Student: The target is FAD assembly factor SdhE from Pasteurellaceae: MAEYHKFRLEWDCRRGMLELDKVIMPFFQQHFDHLDDAQKATFVRLLAATDLQLFSWFFNRTPAPDLELQQMVDYIQEKLSN

The starting minibinder is: MSEEERLREKKERAERVFERLVPQGPEILKPYLRWLLQNAGDGGVEEAAREFRDFANYVLRKIVEQVKAVLEEDIQ

Predicted complex (target, then binder):
């Protein structure tokens, strides 16, 4: 069921670093349902990254490995900067 | 920095990841069980228990994966 999968995604949004938890979980809670299917798939793929990779992309100006992931990182930062 | 110091710092980071994630398990598991029970039909208790166990195992696996990733980050 769709709700079942959202419980797994919610758990995947909980990271081992406070810096990431201040970004990823709030974005999931506020914006995930409004994403289109391609964006949702990209977000799910983003959650498969390690804490170190995510920290690098969000905070150390390290480019993500592809354009779709980079666009998602940028989008998340934009939505939570306000 | 010596190899011994690097290992100690990695262990400390791994411990912080563990300490951060473990308390959050009940935070997700209790609402999940509640959802399962609300959506179980008559005679669905065994299936709800199996689904809860499967999700609890998923929660534990993800905690272990997060800790393991910290411990392995400099070995690759």
């Amino acid at each position: 069921m769709a709700e079942y999968h959202k419980f797994r995604l919610e758990w995947d949004c909980r990271r081992g670093m406070l810096e990431l938890d201040k970004v990823i979980m709030p974005f999931f809670q506020q914006h995930f349902d409004h994403l289109d299917d391609a964006q949702k798939a990209t977000f799910v793929r983003l959650l498969a990254a390690t804490d170190l990779q995510l920290f690098s992309w969000f905070f150390n100006r390290t480019p993500a490995p592809d354009l779709e992931l980079q666009q998602m990182v940028d989008y998340i930062q934009e939505k939570l900067s306000n | 920095m010596s190899e011994e110091e690097r290992l100690r710092e990695k262990k400390e980071r791994a411990e912080r990841v563990f300490e951060r994630l473990v308390p959050q398990g009940p935070e997700i598991l209790k609402p999940y069980l509640r959802w399962l029970l609300q959506n179980a039909g008559d005679g669905g208790v065994e299936e709800a228990a199996r689904e809860f166990r499967d999700f609890a195992n998923y929660v534990l696996r993800k905690i272990v994966e997060q800790v393991k990733a910290v411990l392995e980050e400099d070995i690759q």

Tutor: Every structure and binding effect discussed here is a computational prediction, not a measurement.

Student: What does the binder replacement Q66R do?

Tutor: Gln66, in helix 2, only grazes target Arg14, Arg15 and Asp51. The replacement is predicted to improve binding and enters the working design. Arg66 lies against target Arg15 and hydrogen-bonds to the target's Asp12 backbone, which probably outweighs the repulsion between the arginines.

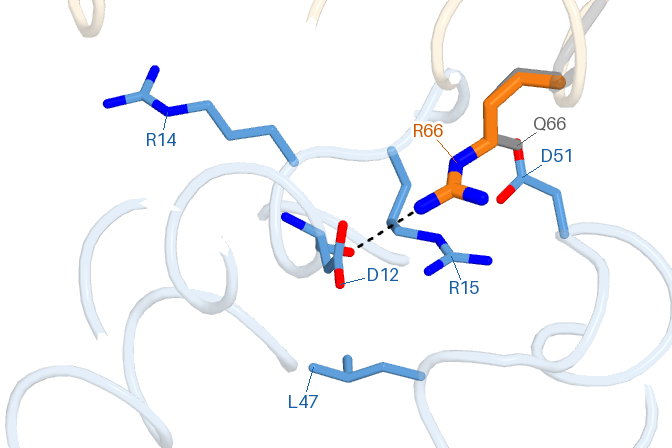
Q66R near target Asp12, Arg14, Arg15 and Asp51, with the old side chain gray, the new one orange and target residues blue. Here and below, any dashes link polar atoms that lie close in one sampled model; the text counts only contacts that most of the models share.

Student: What about G25I, in helix 1?

Tutor: Gly25 just brushes target Trp11. The modelled interface deteriorates sharply, so glycine stays. Isoleucine adds little contact, while binder Ile28 loses target Phe7, and binder Tyr58 and Val59 lose interactions with Trp11. Its bulk may wedge the surfaces apart.

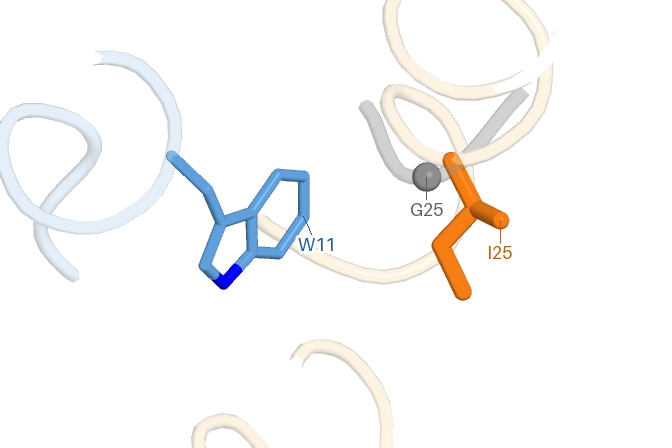
G25I beside target Trp11.

Student: And R20K, F55Y and I63V together?

Tutor: Arg20, in helix 1, contacts target Gly16, Met17 and Leu18 and pairs with target Asp21. In helix 2, Phe55 meets target Phe7 and Arg8, and Ile63 meets target Trp11. This variant is a poorer predicted binder and is dropped. Those contacts persist, with added hydrogen bonds to the target backbone, though binder Ile28 loses Phe7. The contacts offer no clear explanation.

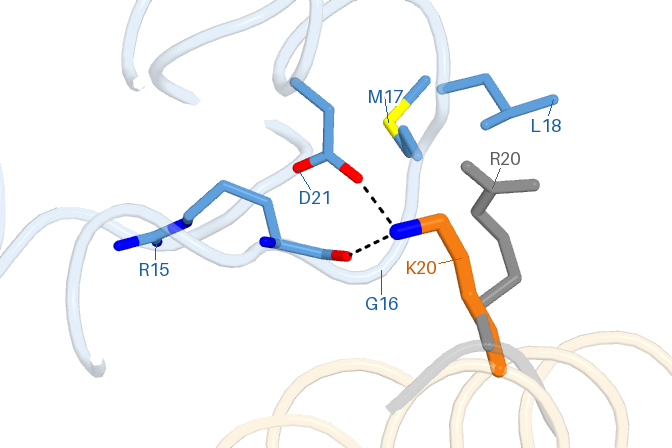
R20K with target Arg15 through Leu18, and Asp21.

Student: How does W35K fare?

Tutor: Trp35, in helix 1, rests on target Glu3 and Phe7. Predicted binding is about unchanged, and tryptophan stays. Lys35 finds no lasting contact, suggesting that the large ring is dispensable.

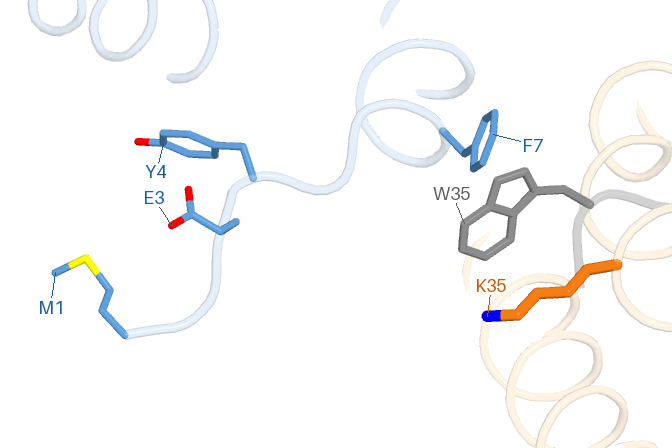
W35K near target Glu3, Tyr4 and Phe7.

Student: What happens with G25S?

Tutor: Gly25 sits at the edge of target Trp11. Serine is predicted to weaken binding greatly and is discarded. No reliable bound arrangement emerges; perhaps a polar hydroxyl is costly to bury here.

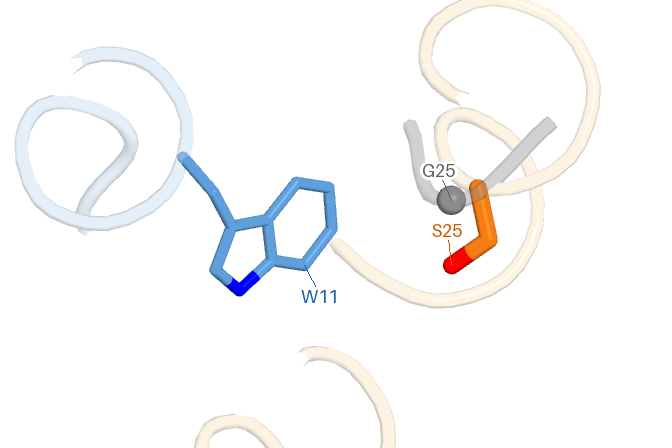
G25S beside target Trp11.

Student: And K62E, in helix 2?

Tutor: Lys62 lies against target Trp11. The predicted effect is strongly negative, so lysine remains. The variant cannot be placed with confidence. Since Lys62 pairs with target Asp12 in the starting design, repulsion between two acids is a plausible cause.

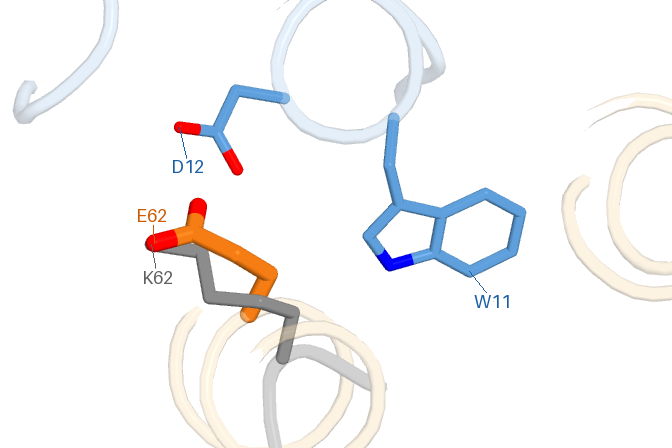
K62E overlaid on the earlier design's pose, near target Trp11 and Asp12.

Student: What comes of M1P, G25A and P31A?

Tutor: The binder's Met1, in a loop, has no stable contact, while Gly25 and Pro31 in helix 1 skim target Trp11 and Phe7, respectively. The modelled interface improves, and all three are kept. Ala31 settles onto Phe7 and Ala25 still only skims Trp11, while binder Arg20 loses target Met17 and Leu18. Closer nonpolar packing on Phe7 may help, but no replacement is tested alone.

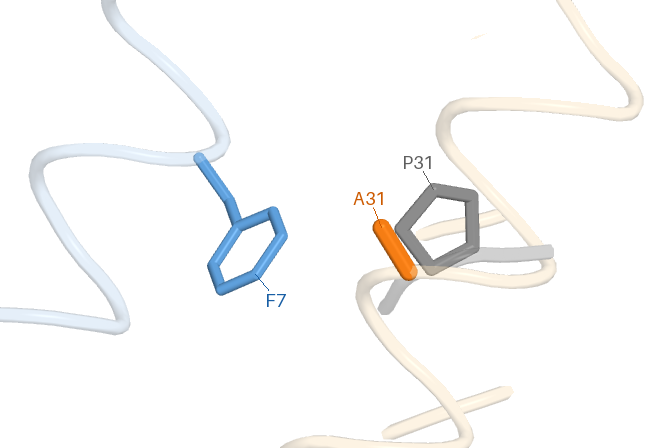
P31A beside target Phe7.

Student: How about A25N, F55L, Y58N and R66P?

Tutor: Ala25 borders target Trp11, and Phe55 covers target Phe7 and Arg8. Tyr58 contacts target Arg8 and Trp11 and, like Arg66, hydrogen-bonds to target Asp12. The set is predicted to impair binding severely and is rejected. Without a dependable structure the cause is uncertain, but two aromatic rings disappear, position 25 turns polar, and proline may distort helix 2.

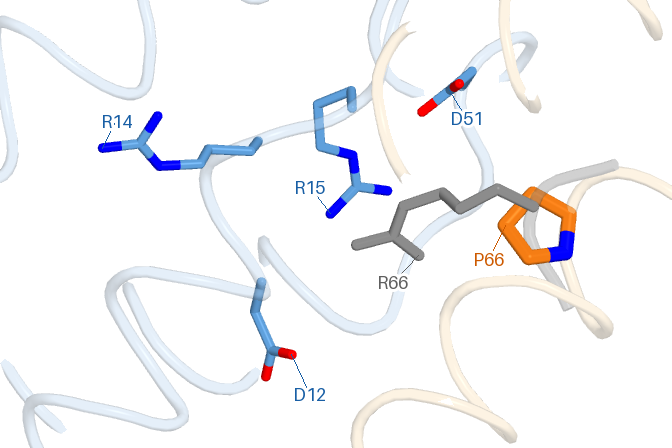
R66P overlaid on the earlier design's pose, near target Asp12, Arg15 and Asp51.

Student: What about Y32F, W35K, E65Q and D74P?

Tutor: In helix 1, Tyr32 touches target Tyr4 and Phe7, and Trp35 touches target Glu3 and Phe7. Binder Glu65 in helix 2 and Asp74 in a loop have no regular target partner. The combination is predicted to strengthen binding and becomes the working design.

Phe32 keeps both aromatic neighbours, and Lys35 now lies along Tyr4 and Phe7 with a salt bridge to Glu3. Binder Leu36 and Asn39 also engage Tyr4, while Gln65 and Pro74 stay unengaged. The gain probably arises around this patch and depends on context, since W35K alone made little difference earlier.

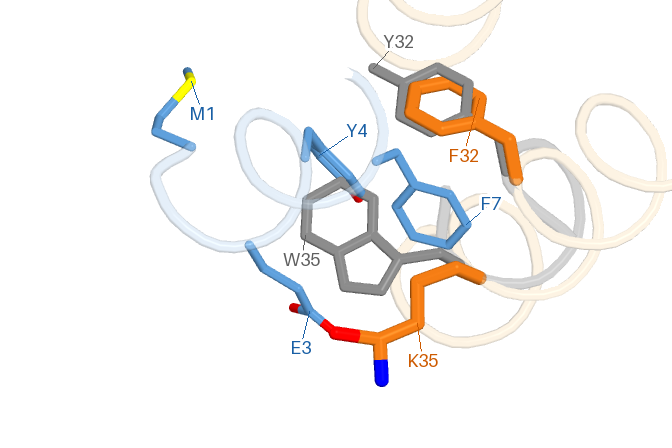
W35K and Y32F with target Glu3, Tyr4 and Phe7.

Student: And the trial with I28L, Y58Q and R61E?

Tutor: Ile28, in helix 1, contacts target Glu10 and Trp11. In helix 2, Tyr58 spans target Arg8, Trp11 and Asp12, and Arg61 sits near the like-charged Arg8. The result is a far poorer predicted binder and is set aside. Leu28 keeps its partners, Glu61 finds none, and Gln58 hydrogen-bonds to Arg8 but loses Trp11 and Asp12. Losing tyrosine's ring and hydroxyl is the likeliest cost.

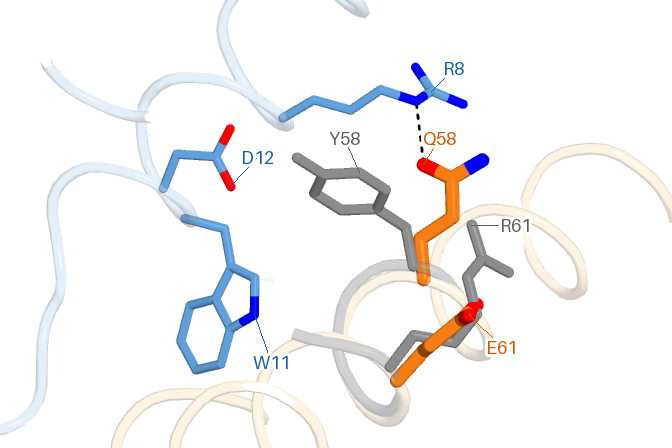
Y58Q and R61E with target Arg8, Trp11 and Asp12.

Student: What do F32L, L36R and V59N do?

Tutor: Phe32 and Leu36 both press on target Tyr4, while Val59 in helix 2 holds target Trp11 through packing and a backbone hydrogen bond. The modelled interface deteriorates greatly, and none is kept. Leu32 reaches only target Phe7, Arg36 makes glancing contacts, and Asn59 loses the hydrogen bond. A looser hold on Tyr4 and a polar group against Trp11 may both contribute.

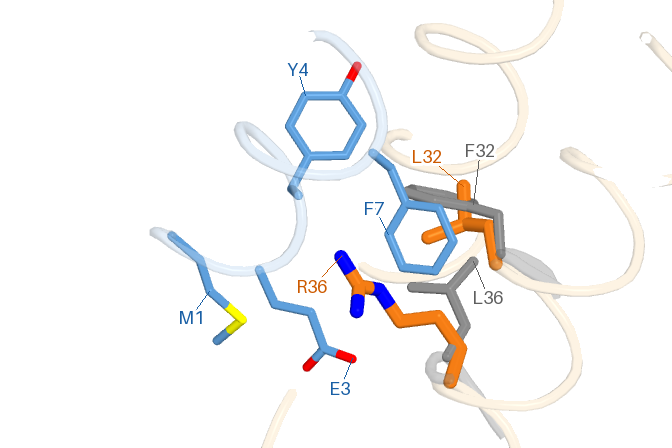
F32L and L36R near target Glu3, Tyr4 and Phe7.

Student: How does R66E turn out?

Tutor: Arg66 bonds to the target's Asp12 backbone and leans on target Arg15. Glutamate is predicted to weaken binding, so arginine stays. Glu66 gains a salt bridge with Arg15, but apparently not enough to offset losing the backbone bond and approaching the target's negative Asp51.

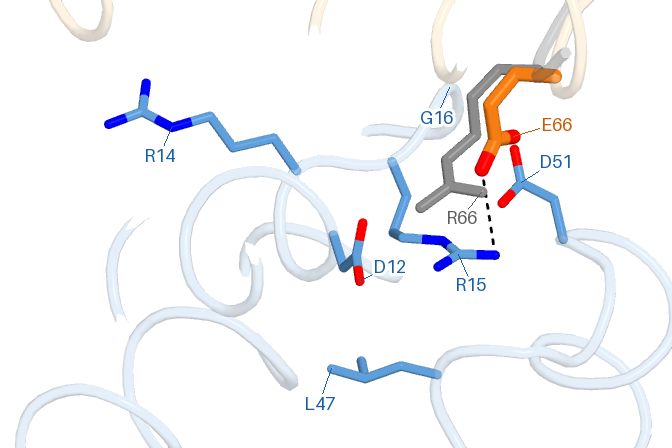
R66E among target Asp12, Arg15 and Asp51.

Student: And I63R?

Tutor: Ile63 sits against target Trp11. The predicted effect is heavily negative, and the working design stands. Arg63 scarcely reaches the ring, and binder Leu21 loses target Arg15 and Gly16. This spot seems to need nonpolar packing.

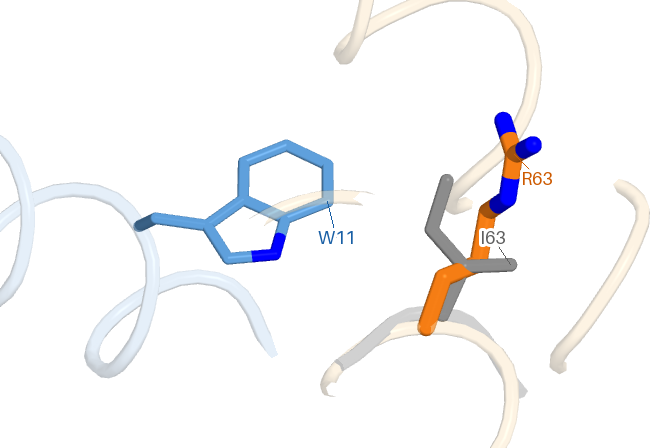
I63R beside target Trp11.

Student: What about R66F?

Tutor: Arg66 engages target Arg15 and the target's Asp12 backbone. Phenylalanine is predicted to impair binding greatly and is not adopted. Its ring still meets Arg15 but cannot donate the hydrogen bond, suggesting that packing alone is insufficient here.

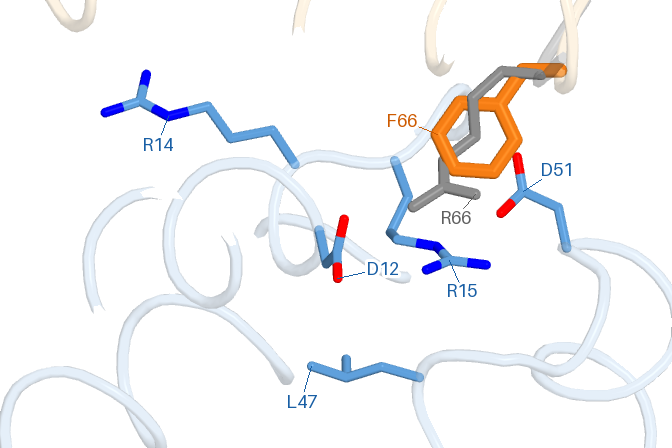
R66F among target Asp12, Arg15 and Asp51.

Student: What follows from R16P, F32W, K35M and E51V?

Tutor: Arg16, in helix 1, grazes target Gly16, and Glu51, in helix 2, grazes target Met1 and Tyr4. Phe32 and Lys35 cover target Tyr4 and Phe7, with Lys35 paired to target Glu3. This is a much poorer predicted binder and is dropped. Trp32, Met35 and Val51 all make packing contacts, but the Glu3 salt bridge disappears, as does binder Asn39's hydrogen bond to Tyr4. Those losses, or proline straining helix 1, could be responsible.

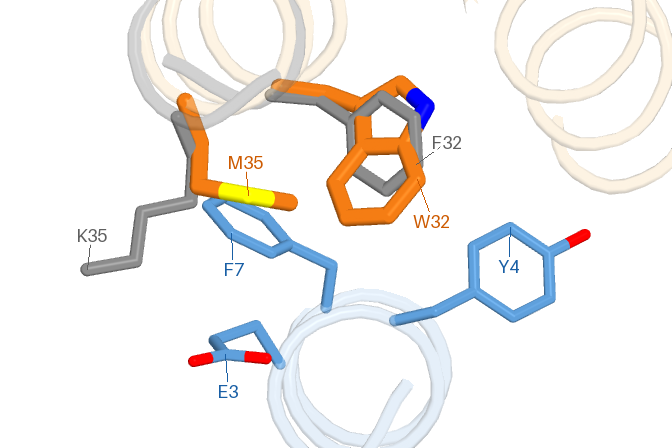
K35M and F32W with target Glu3, Tyr4 and Phe7.

Student: And F32Y, D54E and R66K?

Tutor: Phe32 contacts target Tyr4 and Phe7, Asp54 in helix 2 brushes target Arg8, and Arg66 bonds to target Asp12. The modelled interface deteriorates, so none is retained. Tyr32 and Glu54 keep similar contacts, whereas Lys66 loses the hydrogen bond and packing yet remains near the target's positive Arg15. Arginine's reach may matter more than its charge, although this trial does not isolate it.

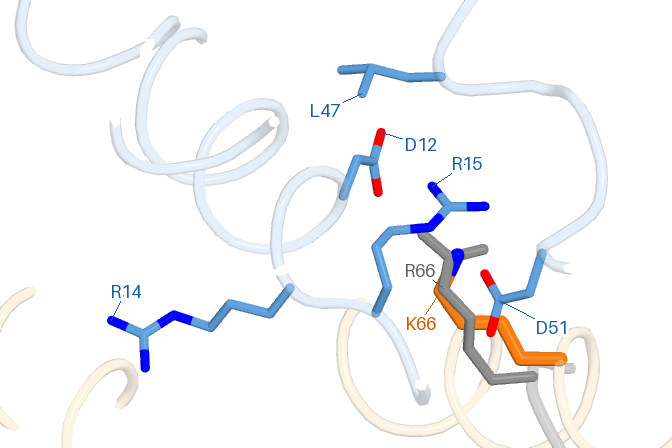
R66K among target Asp12, Arg15 and Asp51.

Student: Which design is best overall?

Tutor: The one carrying M1P, G25A, P31A, Y32F, W35K, E65Q, Q66R and D74P. It is a far better predicted binder than the start, with a confidently modelled interface: PSEEERLREKKERAERVFERLVPQAPEILKAFLRKLLQNAGDGGVEEAAREFRDFANYVLRKIVQRVKAVLEEPIQ

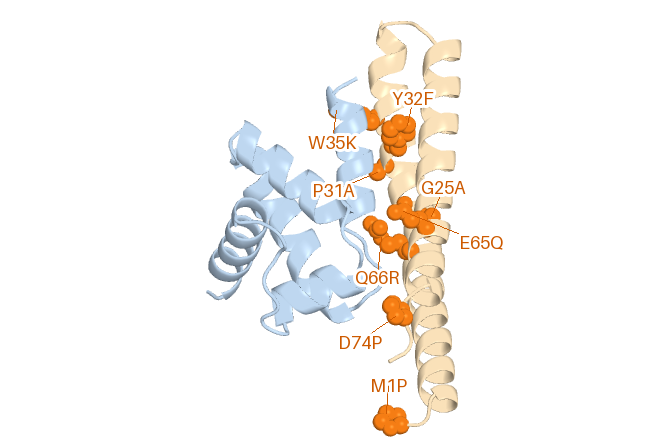
The final complex, with the target pale blue, the binder pale orange and side chains that differ from the start as orange spheres.

Student: What does this target want from a binder?

Tutor: The predictions favor surrounding target Trp11 with nonpolar binder side chains at 28, 59 and 63, plus Tyr58 and Lys62, which also engage target Asp12. At binder position 66 they favor arginine, which reaches the Asp12 backbone. Around target Tyr4 and Phe7, they favor binder Phe32, Leu36, Asn39 and Phe55, with Lys35 pairing with target Glu3, though that evidence comes from combined replacements.

They disfavor bulky or polar residues at binder position 25, glutamate at 62, arginine at 63 and, less certainly, removing the aromatic rings or adding prolines within the helices.